The starting design is a nanobody set against an NYN domain-containing protein from Brassica.

Target: MTAKIHVWWDMKDCPVPEGIDALRVRPSIEGGFKEQGYSGPVSIAAYGDHKQTPEHLLRALSSTGVAVVHIRSG

Starting nanobody: EVQLLESGGGLVQAGDSLRLSCAASGRTAGVLSMGWFRQAPGKEREFVAAISLVFGNTYYADSVKGRFTISRDNAKNTVYLQMNSLKPEDTAIYYCAAREGIISTSPESMREADYWGQGTQVTVSS

Co-folded model of the target and the binder:
């Protein structure tokens, strides 16, 4: 399976749990796809309010290729 | 393609507990969120609960919070709905829902689920 895989992540609703290394988020999601036979490129977009998200978390996610997209809290 | 199979419905008395199961099969790696909706006769389908399969975050409708618990068993590709302190107003067909490519537990997101089960009847007599 080589089709491109798109993942949309609502970080406000589903934040990274305490104790989970943000650098491991992308590899974990990709690993699950690989185990099911998906080998295409994975695009992950994480949506959240940057003012409510620690800067080190945003940098760690970005460093592994997660697109961090700012949304305004309503 | 993903198939969802609900089980565990039945007829119970007010105050009883019941546990629903939803087993996912097929190409399940892309399923990142699952949840439950219900529909009573003459009413619109309403959100009950959702869980992220990536992080285990949960969200509950106010009407069931504190009584119902959603959980998962990733090894079996199954989510559960433990329903305690059942009331007659919980009577409905309960539907399992799954979202592909989405990590979210919000009711708005789950209403857009890619896959739905055929439903299991829960009837609570007074």
């Amino acid at each position: 399976m080589t089709a491109k895989i798109h993942v949309w992540w609502d970080m406000k609703d589903c934040p990274v749990p305490e104790g989970i290394d943000a650098l491991r988020v992308r590899p974990s999601i990709e690993g699950g796809f690989k185990e099911q036979g998906y080998s295409g490129p994975v695009s992950i977009a994480a949506y959240g309010d940057h003012k409510q998200t620690p800067e080190h978390l945003l940098r760690a996610l970005s460093s592994t290729g997660v697109a961090v997209v700012h949304i305004r809290s309503g | 393609e993903v198939q969802l199979l609900e089980s565990g419905g039945g007829l119970v008395q007010a105050g009883d507990s019941l546990r629903l199961s939803c087993a996912a099969s097929g190409r399940t790696a892309g399923v990142l969120s699952m949840g439950w909706f219900r529909q009573a006769p003459g009413k619109e389908r309403e959100f009950v609960a959702a869980i992220s399969l990536v992080f285990g975050n949960t969200y509950y409708a106010d009407s069931v919070k504190g009584r119902f618990t959603i959980s998962r068993d990733n090894a079996k590709n199954t989510v559960y709905l433990q329903m305690n302190s059942l009331k007659p107003e919980d009577t409905a067909i309960y539907y399992c829902a799954a979202r592909e490519g989405i990590i979210s537990t919000s009711p708005e997101s789950m209403r857009e689920a890619d896959y739905w089960g055929q439903g299991t009847q829960v009837t609570v007599s007074s």

Everything said here about structures and binding comes from computational prediction, not measurement. Residues are numbered sequentially along each chain, without an antibody numbering scheme.

The nanobody's CDR3 lies along a target strand, with Gly101 and Ile103 hydrogen-bonding backbone to backbone, and continues past the target's Asp13–Cys14 loop. In CDR2, Val54 touches target Ile29, and Phe55 meets target Trp9, Pro17 and Val25. In CDR1, Leu32 rests on target Val7, while Arg27 hydrogen-bonds to target Tyr38.

Each candidate mutates the running best, initially this design, and is compared with it. Mutations are always in the nanobody.

## Candidate 1

Q: Asn57 touches target Cys14, and Gly101 pairs with the backbone of target Trp8. How do N57E and G101P affect affinity?

A: Predicted affinity decreases, and no reliable pose emerges. Proline lacks the amide hydrogen used in strand pairing and restricts the backbone, a plausible cause, though Glu57 may contribute.

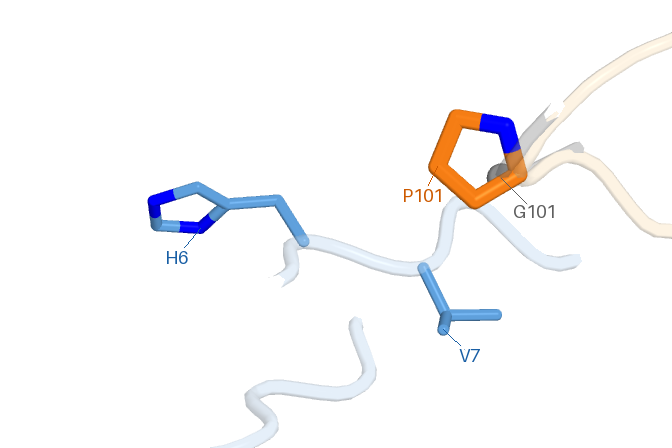
G101P near target His6 and Val7, with the old side chain gray, the new one orange and target residues blue. Only one of the repeated predictions is pictured each time, with dashes for its possible hydrogen bonds; the description keeps to bonds found in a majority of the models.

## Candidate 2

Q: Thr28 in CDR1 only grazes target Gln36. Would T28A compromise the nanobody's hold?

A: Unlikely; the predicted hold stays about the same. Alanine grazes Gln36 too, suggesting that the threonine side chain adds little. The running best stands.

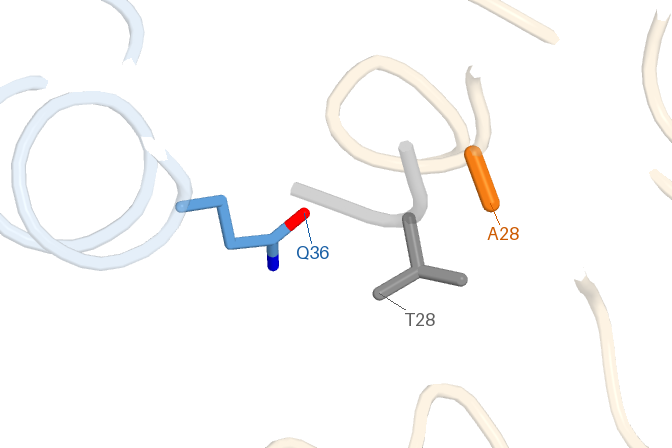
T28A beside target Gln36.

## Candidate 3

Q: Leu32 rests on target Val7, and Ser104 hydrogen-bonds to target Asp13. Do L32S and S104D weaken the interaction?

A: Yes, severely in the prediction, leaving no dependable pose. Serine gives up a hydrophobic contact, and aspartate brings negative charge toward Asp13. Either could be responsible.

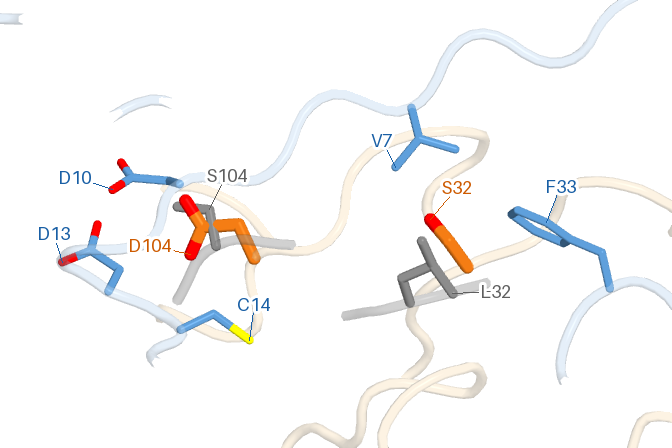
S104D and L32S with target Val7, Asp10, Asp13, Cys14 and Phe33.

## Candidate 4

Q: Phe55 nestles against target Trp9, Pro17 and Val25, and Thr105 touches target Cys14. F55Y with T105S: keep, cut or indifferent?

A: Cut; predicted binding worsens and the pose is uncertain. Tyrosine's hydroxyl may suit this nonpolar patch poorly, while serine loses a methyl group near Cys14.

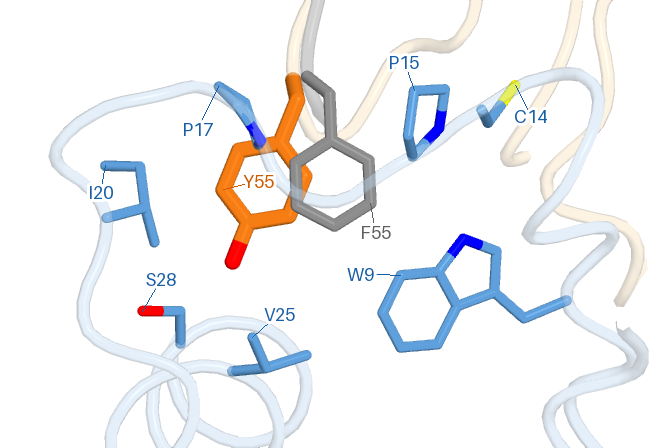
F55Y among target Trp9, Pro17, Val25 and their neighbours.

## Candidate 5

Q: At those same contacts, what do F55H and T105S do to affinity?

A: Predicted affinity falls sharply, again without a trustworthy pose. Both candidates carry T105S, so the steeper drop points to histidine, whose smaller, polar ring probably replaces phenylalanine less well than tyrosine does.

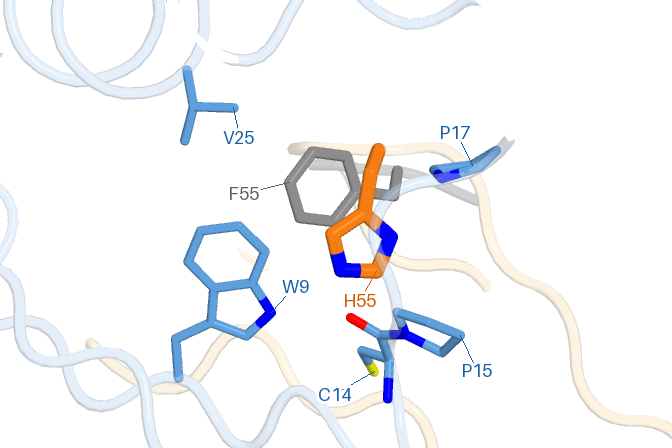
F55H with target Trp9, Cys14, Pro15, Pro17 and Val25.

## Candidate 6

Q: Ala29 in CDR1 sits against target Phe33, Gln36 and Tyr38. Is A29P likely to loosen the hold?

A: No; the modelled hold is about the same. Proline retains Gln36 and Tyr38 but loses Phe33, a contact that seems dispensable here. The running best is unchanged.

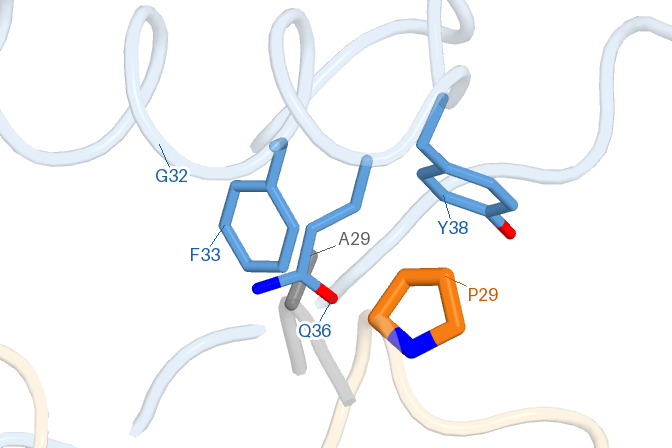
A29P beside target Gly32, Phe33, Gln36 and Tyr38.

## Candidate 7

Q: Ala29 has those same partners, while Arg99 in CDR3 has no consistent target contact. Do A29G and R99N weaken the interaction?

A: No, it is predicted to tighten, making this the running best. Gly29 only brushes the target, and Asn99 still lacks a steady partner. Thr28's backbone gains a hydrogen bond to target Gln36, while Ile102 loses contact with target Trp8 and Ser104 loses its bond to target Asp13. Glycine may let CDR1 settle differently, but neither mutation is tested alone.

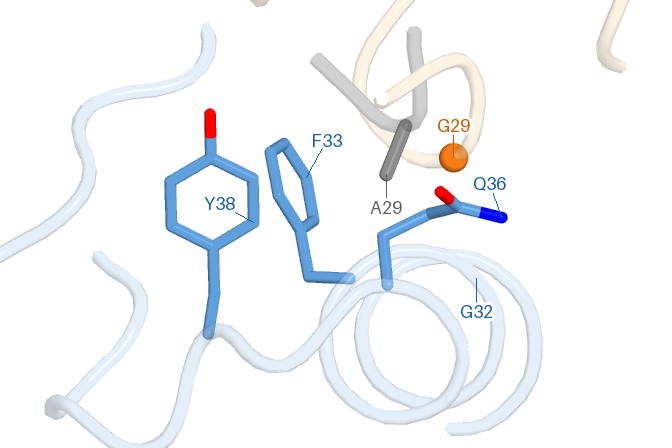
A29G beside target Gly32, Phe33, Gln36 and Tyr38.

## Candidate 8

Q: Ile103 touches target Val7, Trp9 and Cys14 and pairs with the backbone of target Trp8 and Asp10. Thr105 also touches Cys14. What is the call on I103P with T105D?

A: Cut; predicted binding is far worse, with no convincing pose. Proline probably breaks the strand pairing, and Asp105 may be repelled by target Asp13.

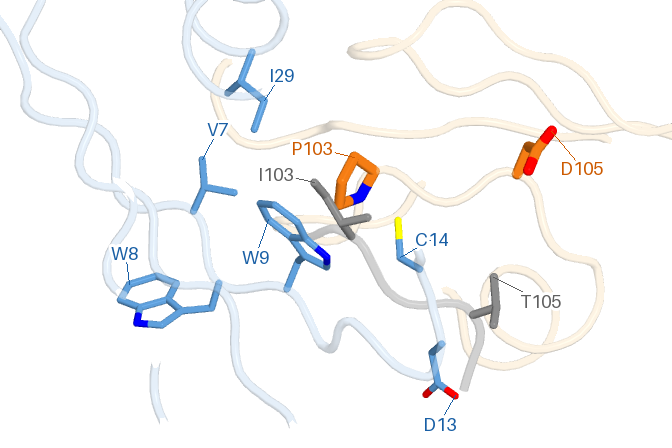
I103P and T105D with target Val7, Trp8, Trp9, Asp13, Cys14 and Ile29.

## Candidate 9

Q: Gly101 bonds to target Trp8 through its backbone, and Thr105 lies against target Cys14. How does affinity respond to G101N and T105V?

A: Predicted affinity increases, and both mutations join the running best. Asn101 preserves the pairing. Val105 contacts target Asp13 and Cys14 and adds a backbone hydrogen bond to Asp13, to which Ser104 bonds again. Meanwhile, Arg27 shifts its packing from target Tyr38 to Met1, and Thr28 loses its bond to target Gln36. A snugger fit at the Asp13 loop may explain the gain, though the mutations share the credit.

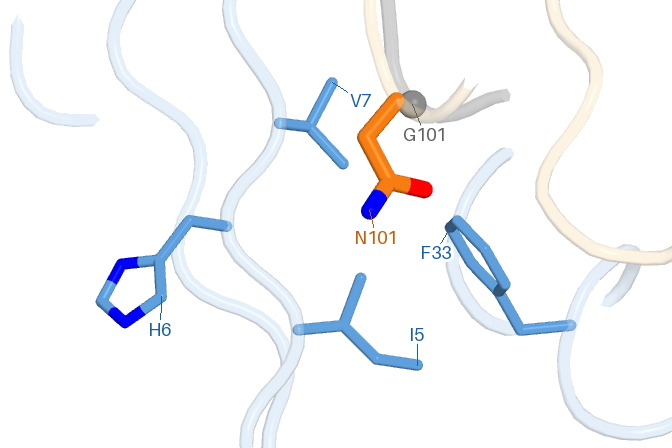
G101N near target Ile5, His6, Val7 and Phe33.

## Candidate 10

Q: Asn101 pairs with target Trp8, and Ser104 bonds to target Asp13. Would N101L and S104N compromise the hold?

A: Yes, the prediction is much worse and yields no reliable pose. Leucine may fit the strand edge poorly, or asparagine may be too long to reproduce serine's bond.

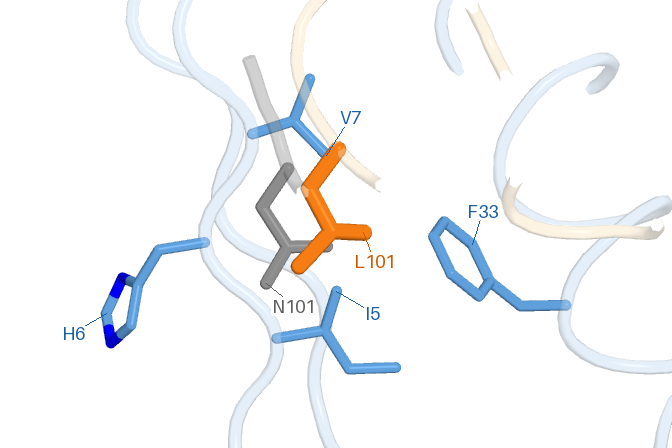
N101L near target Ile5, His6, Val7 and Phe33.

## Candidate 11

Q: Gly29 skims target Phe33, Gln36 and Tyr38, while Ile103 anchors to the strand and touches target Val7, Trp9 and Cys14. Do G29L and I103L weaken the interaction?

A: Yes, greatly, according to the prediction. Leu29 presses against the residues glycine skimmed and bonds to Gln36 through its backbone. Leu103 keeps the pairing but loses Val7, and Arg27 leaves target Met1. Isoleucine's shape may matter, and added contacts evidently guarantee nothing.

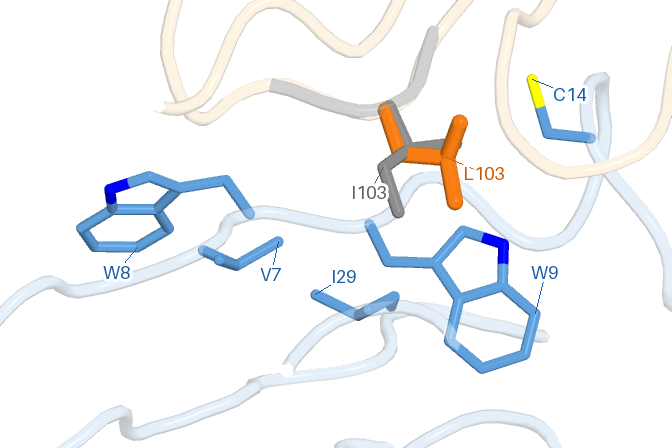
I103L with target Val7, Trp8, Trp9, Cys14 and Ile29.

## Candidate 12

Q: Phe55 covers target Trp9, Pro17 and Val25. Should F55Q be kept or cut, or is it indifferent?

A: Cut; predicted binding worsens greatly. Glutamine hydrogen-bonds to the backbone of target Cys14 but abandons the hydrophobic patch. Ile103 gains target Ile29, and Arg27 loses target Met1. This single mutation suggests that a polar bond cannot repay the loss of the ring's packing.

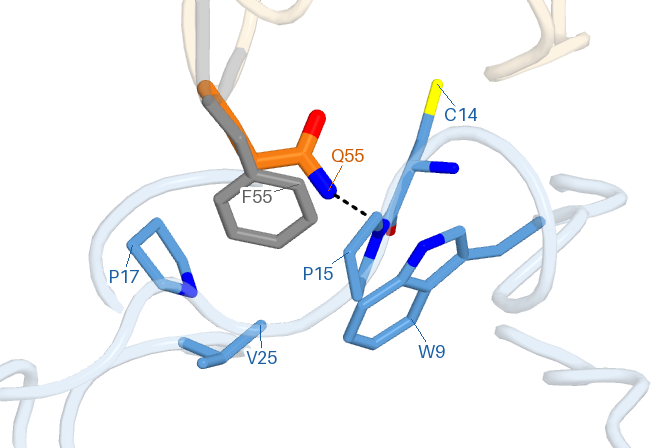
F55Q with target Trp9, Cys14, Pro15, Pro17 and Val25.

## Candidate 13

Q: Gly29 lightly touches target Phe33, Gln36 and Tyr38, and Leu32 meets target Val7. What do G29D and L32N do to affinity?

A: Predicted affinity drops steeply, and no pose can be trusted. Both put polar groups near largely nonpolar surface, where shedding water is probably costly.

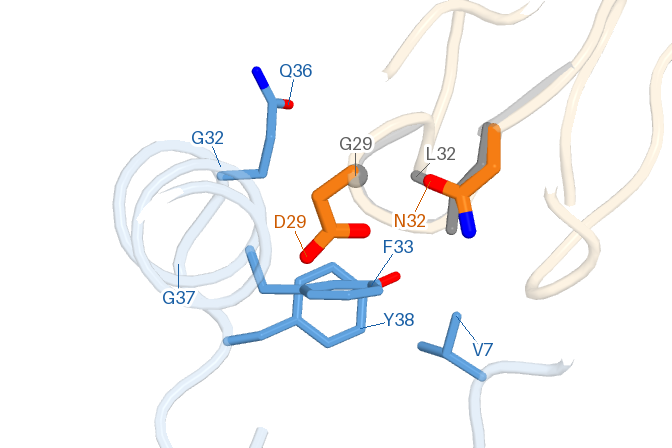
G29D and L32N laid onto the earlier design's pose, near target Val7, Phe33, Gln36 and Tyr38.

## Candidate 14

Q: Leu32 and Ile103 both touch target Val7, with Ile103 also reaching target Trp9 and Cys14. Would L32N and I103M compromise the hold?

A: Yes, the modelled hold suffers badly. Asn32 merely grazes target Val7 and Ile29. Met103 keeps the backbone bonds and Trp9, but trades Val7 and Cys14 for Ile29. Phe55 gains target Val16, and Arg27 loses target Met1. Uncovering Val7 is a plausible cause.

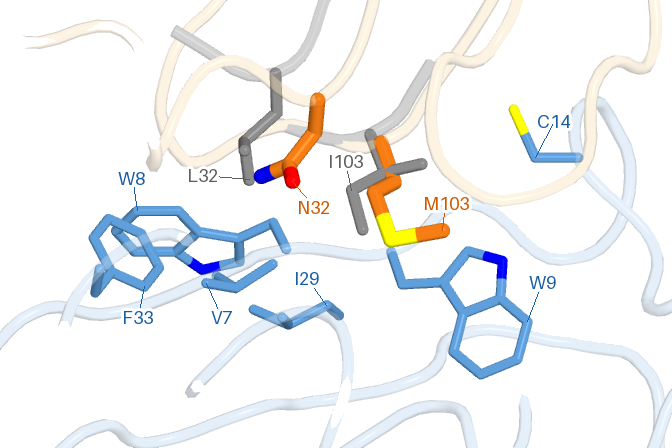
I103M and L32N with target Val7, Trp9, Cys14, Ile29 and their neighbours.

## Candidate 15

Q: Glu112 in CDR3 makes no lasting target contact. Does E112R weaken the interaction?

A: No, the predicted interaction is essentially unaffected. Arginine finds no steady partner either, which probably explains why reversing the charge matters so little. It is not carried forward.

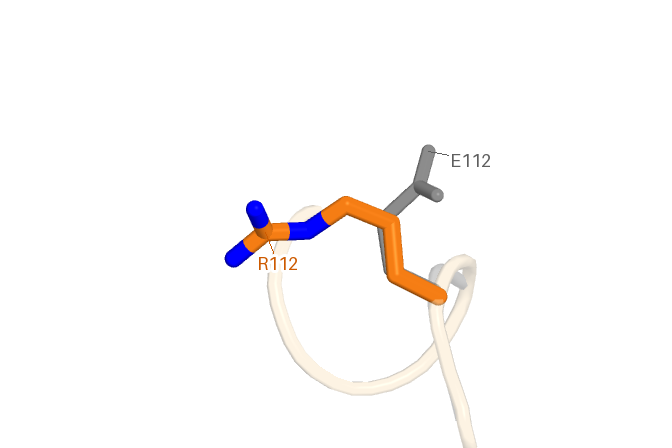
E112R, with no target residue close enough to draw.

## Candidate 16

Q: Arg27 touches target Met1, and Asn101 pairs with target Trp8. R27D with N101I: keep, cut or indifferent?

A: Cut; computed binding is far worse. Asp27 only brushes target Gln36. Ile101 keeps the pairing and gains target Phe33, while Ile103 gains target Ile29. The contacts do not clearly explain so large a loss.

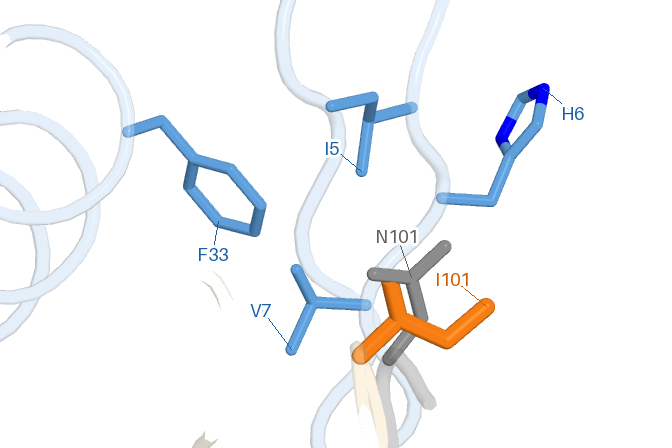
N101I near target Ile5, His6, Val7 and Phe33.

## Candidate 17

Q: Ser52 in CDR2 just reaches target Cys14. How does S52D affect affinity?

A: Predicted affinity increases, giving a new running best. Asp52 rests against Cys14, Phe55 gains target Val16, Asn57 gains target Pro15, and Thr28's backbone bonds to target Gln36 again. No salt bridge appears, so aspartate may help by seating CDR2 closer to the target loop.

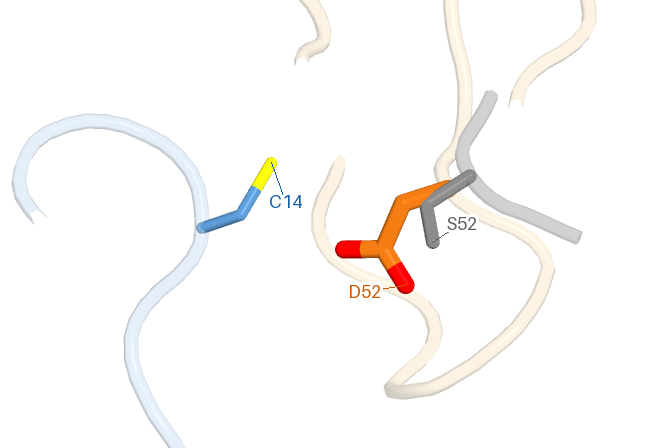
S52D beside target Cys14.

## Candidate 18

Q: Leu32 touches target Val7, and Val54 touches target Ile29. Would L32F and V54I compromise the hold?

A: Unlikely; the hold is predicted to tighten, and both are carried forward. Phe32 spans target Val7, Ile29 and Phe33, while Ile54 stays on Ile29. Asn101 gains Val7, Ile103 gains Ile29, and Gly29's backbone bonds to target Gln36. The larger side chains probably fill the space between strand and helix better, though their contributions cannot be separated.

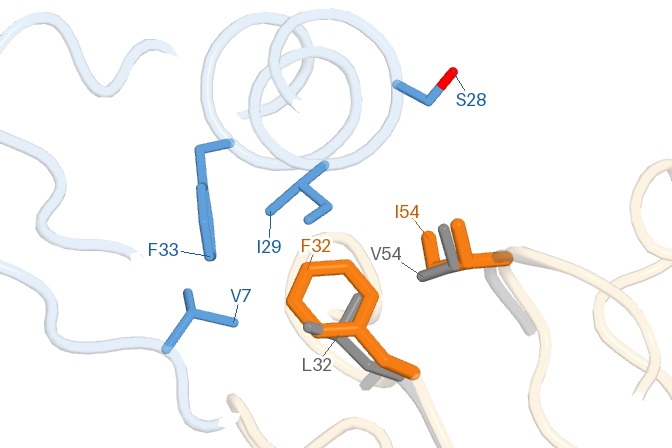
L32F and V54I with target Val7, Ser28, Ile29 and Phe33.

## What the target wants

Candidate 18 is the best overall, with a confidently modelled interface and far better predicted binding than the start. It carries A29G, L32F, S52D, V54I, R99N, G101N and T105V.

Final nanobody: EVQLLESGGGLVQAGDSLRLSCAASGRTGGVFSMGWFRQAPGKEREFVAAIDLIFGNTYYADSVKGRFTISRDNAKNTVYLQMNSLKPEDTAIYYCAANENIISVSPESMREADYWGQGTQVTVSS

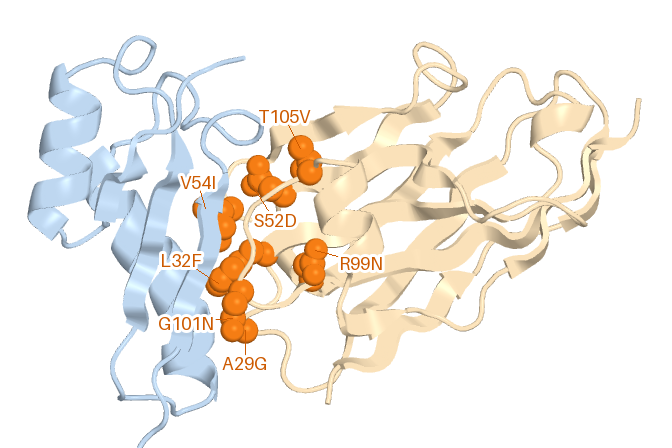
The final complex, with the target pale blue, the nanobody pale orange and side chains that differ from the start as orange spheres.

The predictions favor a CDR3 that pairs with the backbone of target Trp8 and Asp10 through nanobody Asn101 and Ile103. They also favor hydrophobic cover on both sides of Ile103: nanobody Phe32 and Ile54 over the patch formed by target Val7, Ile29 and Phe33, and nanobody Phe55 over target Trp9, Val16, Pro17 and Val25. The target's Asp13–Pro15 loop suits compact nanobody residues, namely Asp52, Asn57 and Val105, while target Gln36 bonds to the CDR1 backbone at Thr28 and Gly29.

On the nanobody, the predictions argue most directly against polar replacements for Phe55. With less certainty, because the mutations come in pairs, they disfavor polar residues at 32, proline at 101 or 103, other replacements for Ile103, leucine or isoleucine at 101, leucine or aspartate at 29, and acidic residues at 104 or 105 beside target Asp13.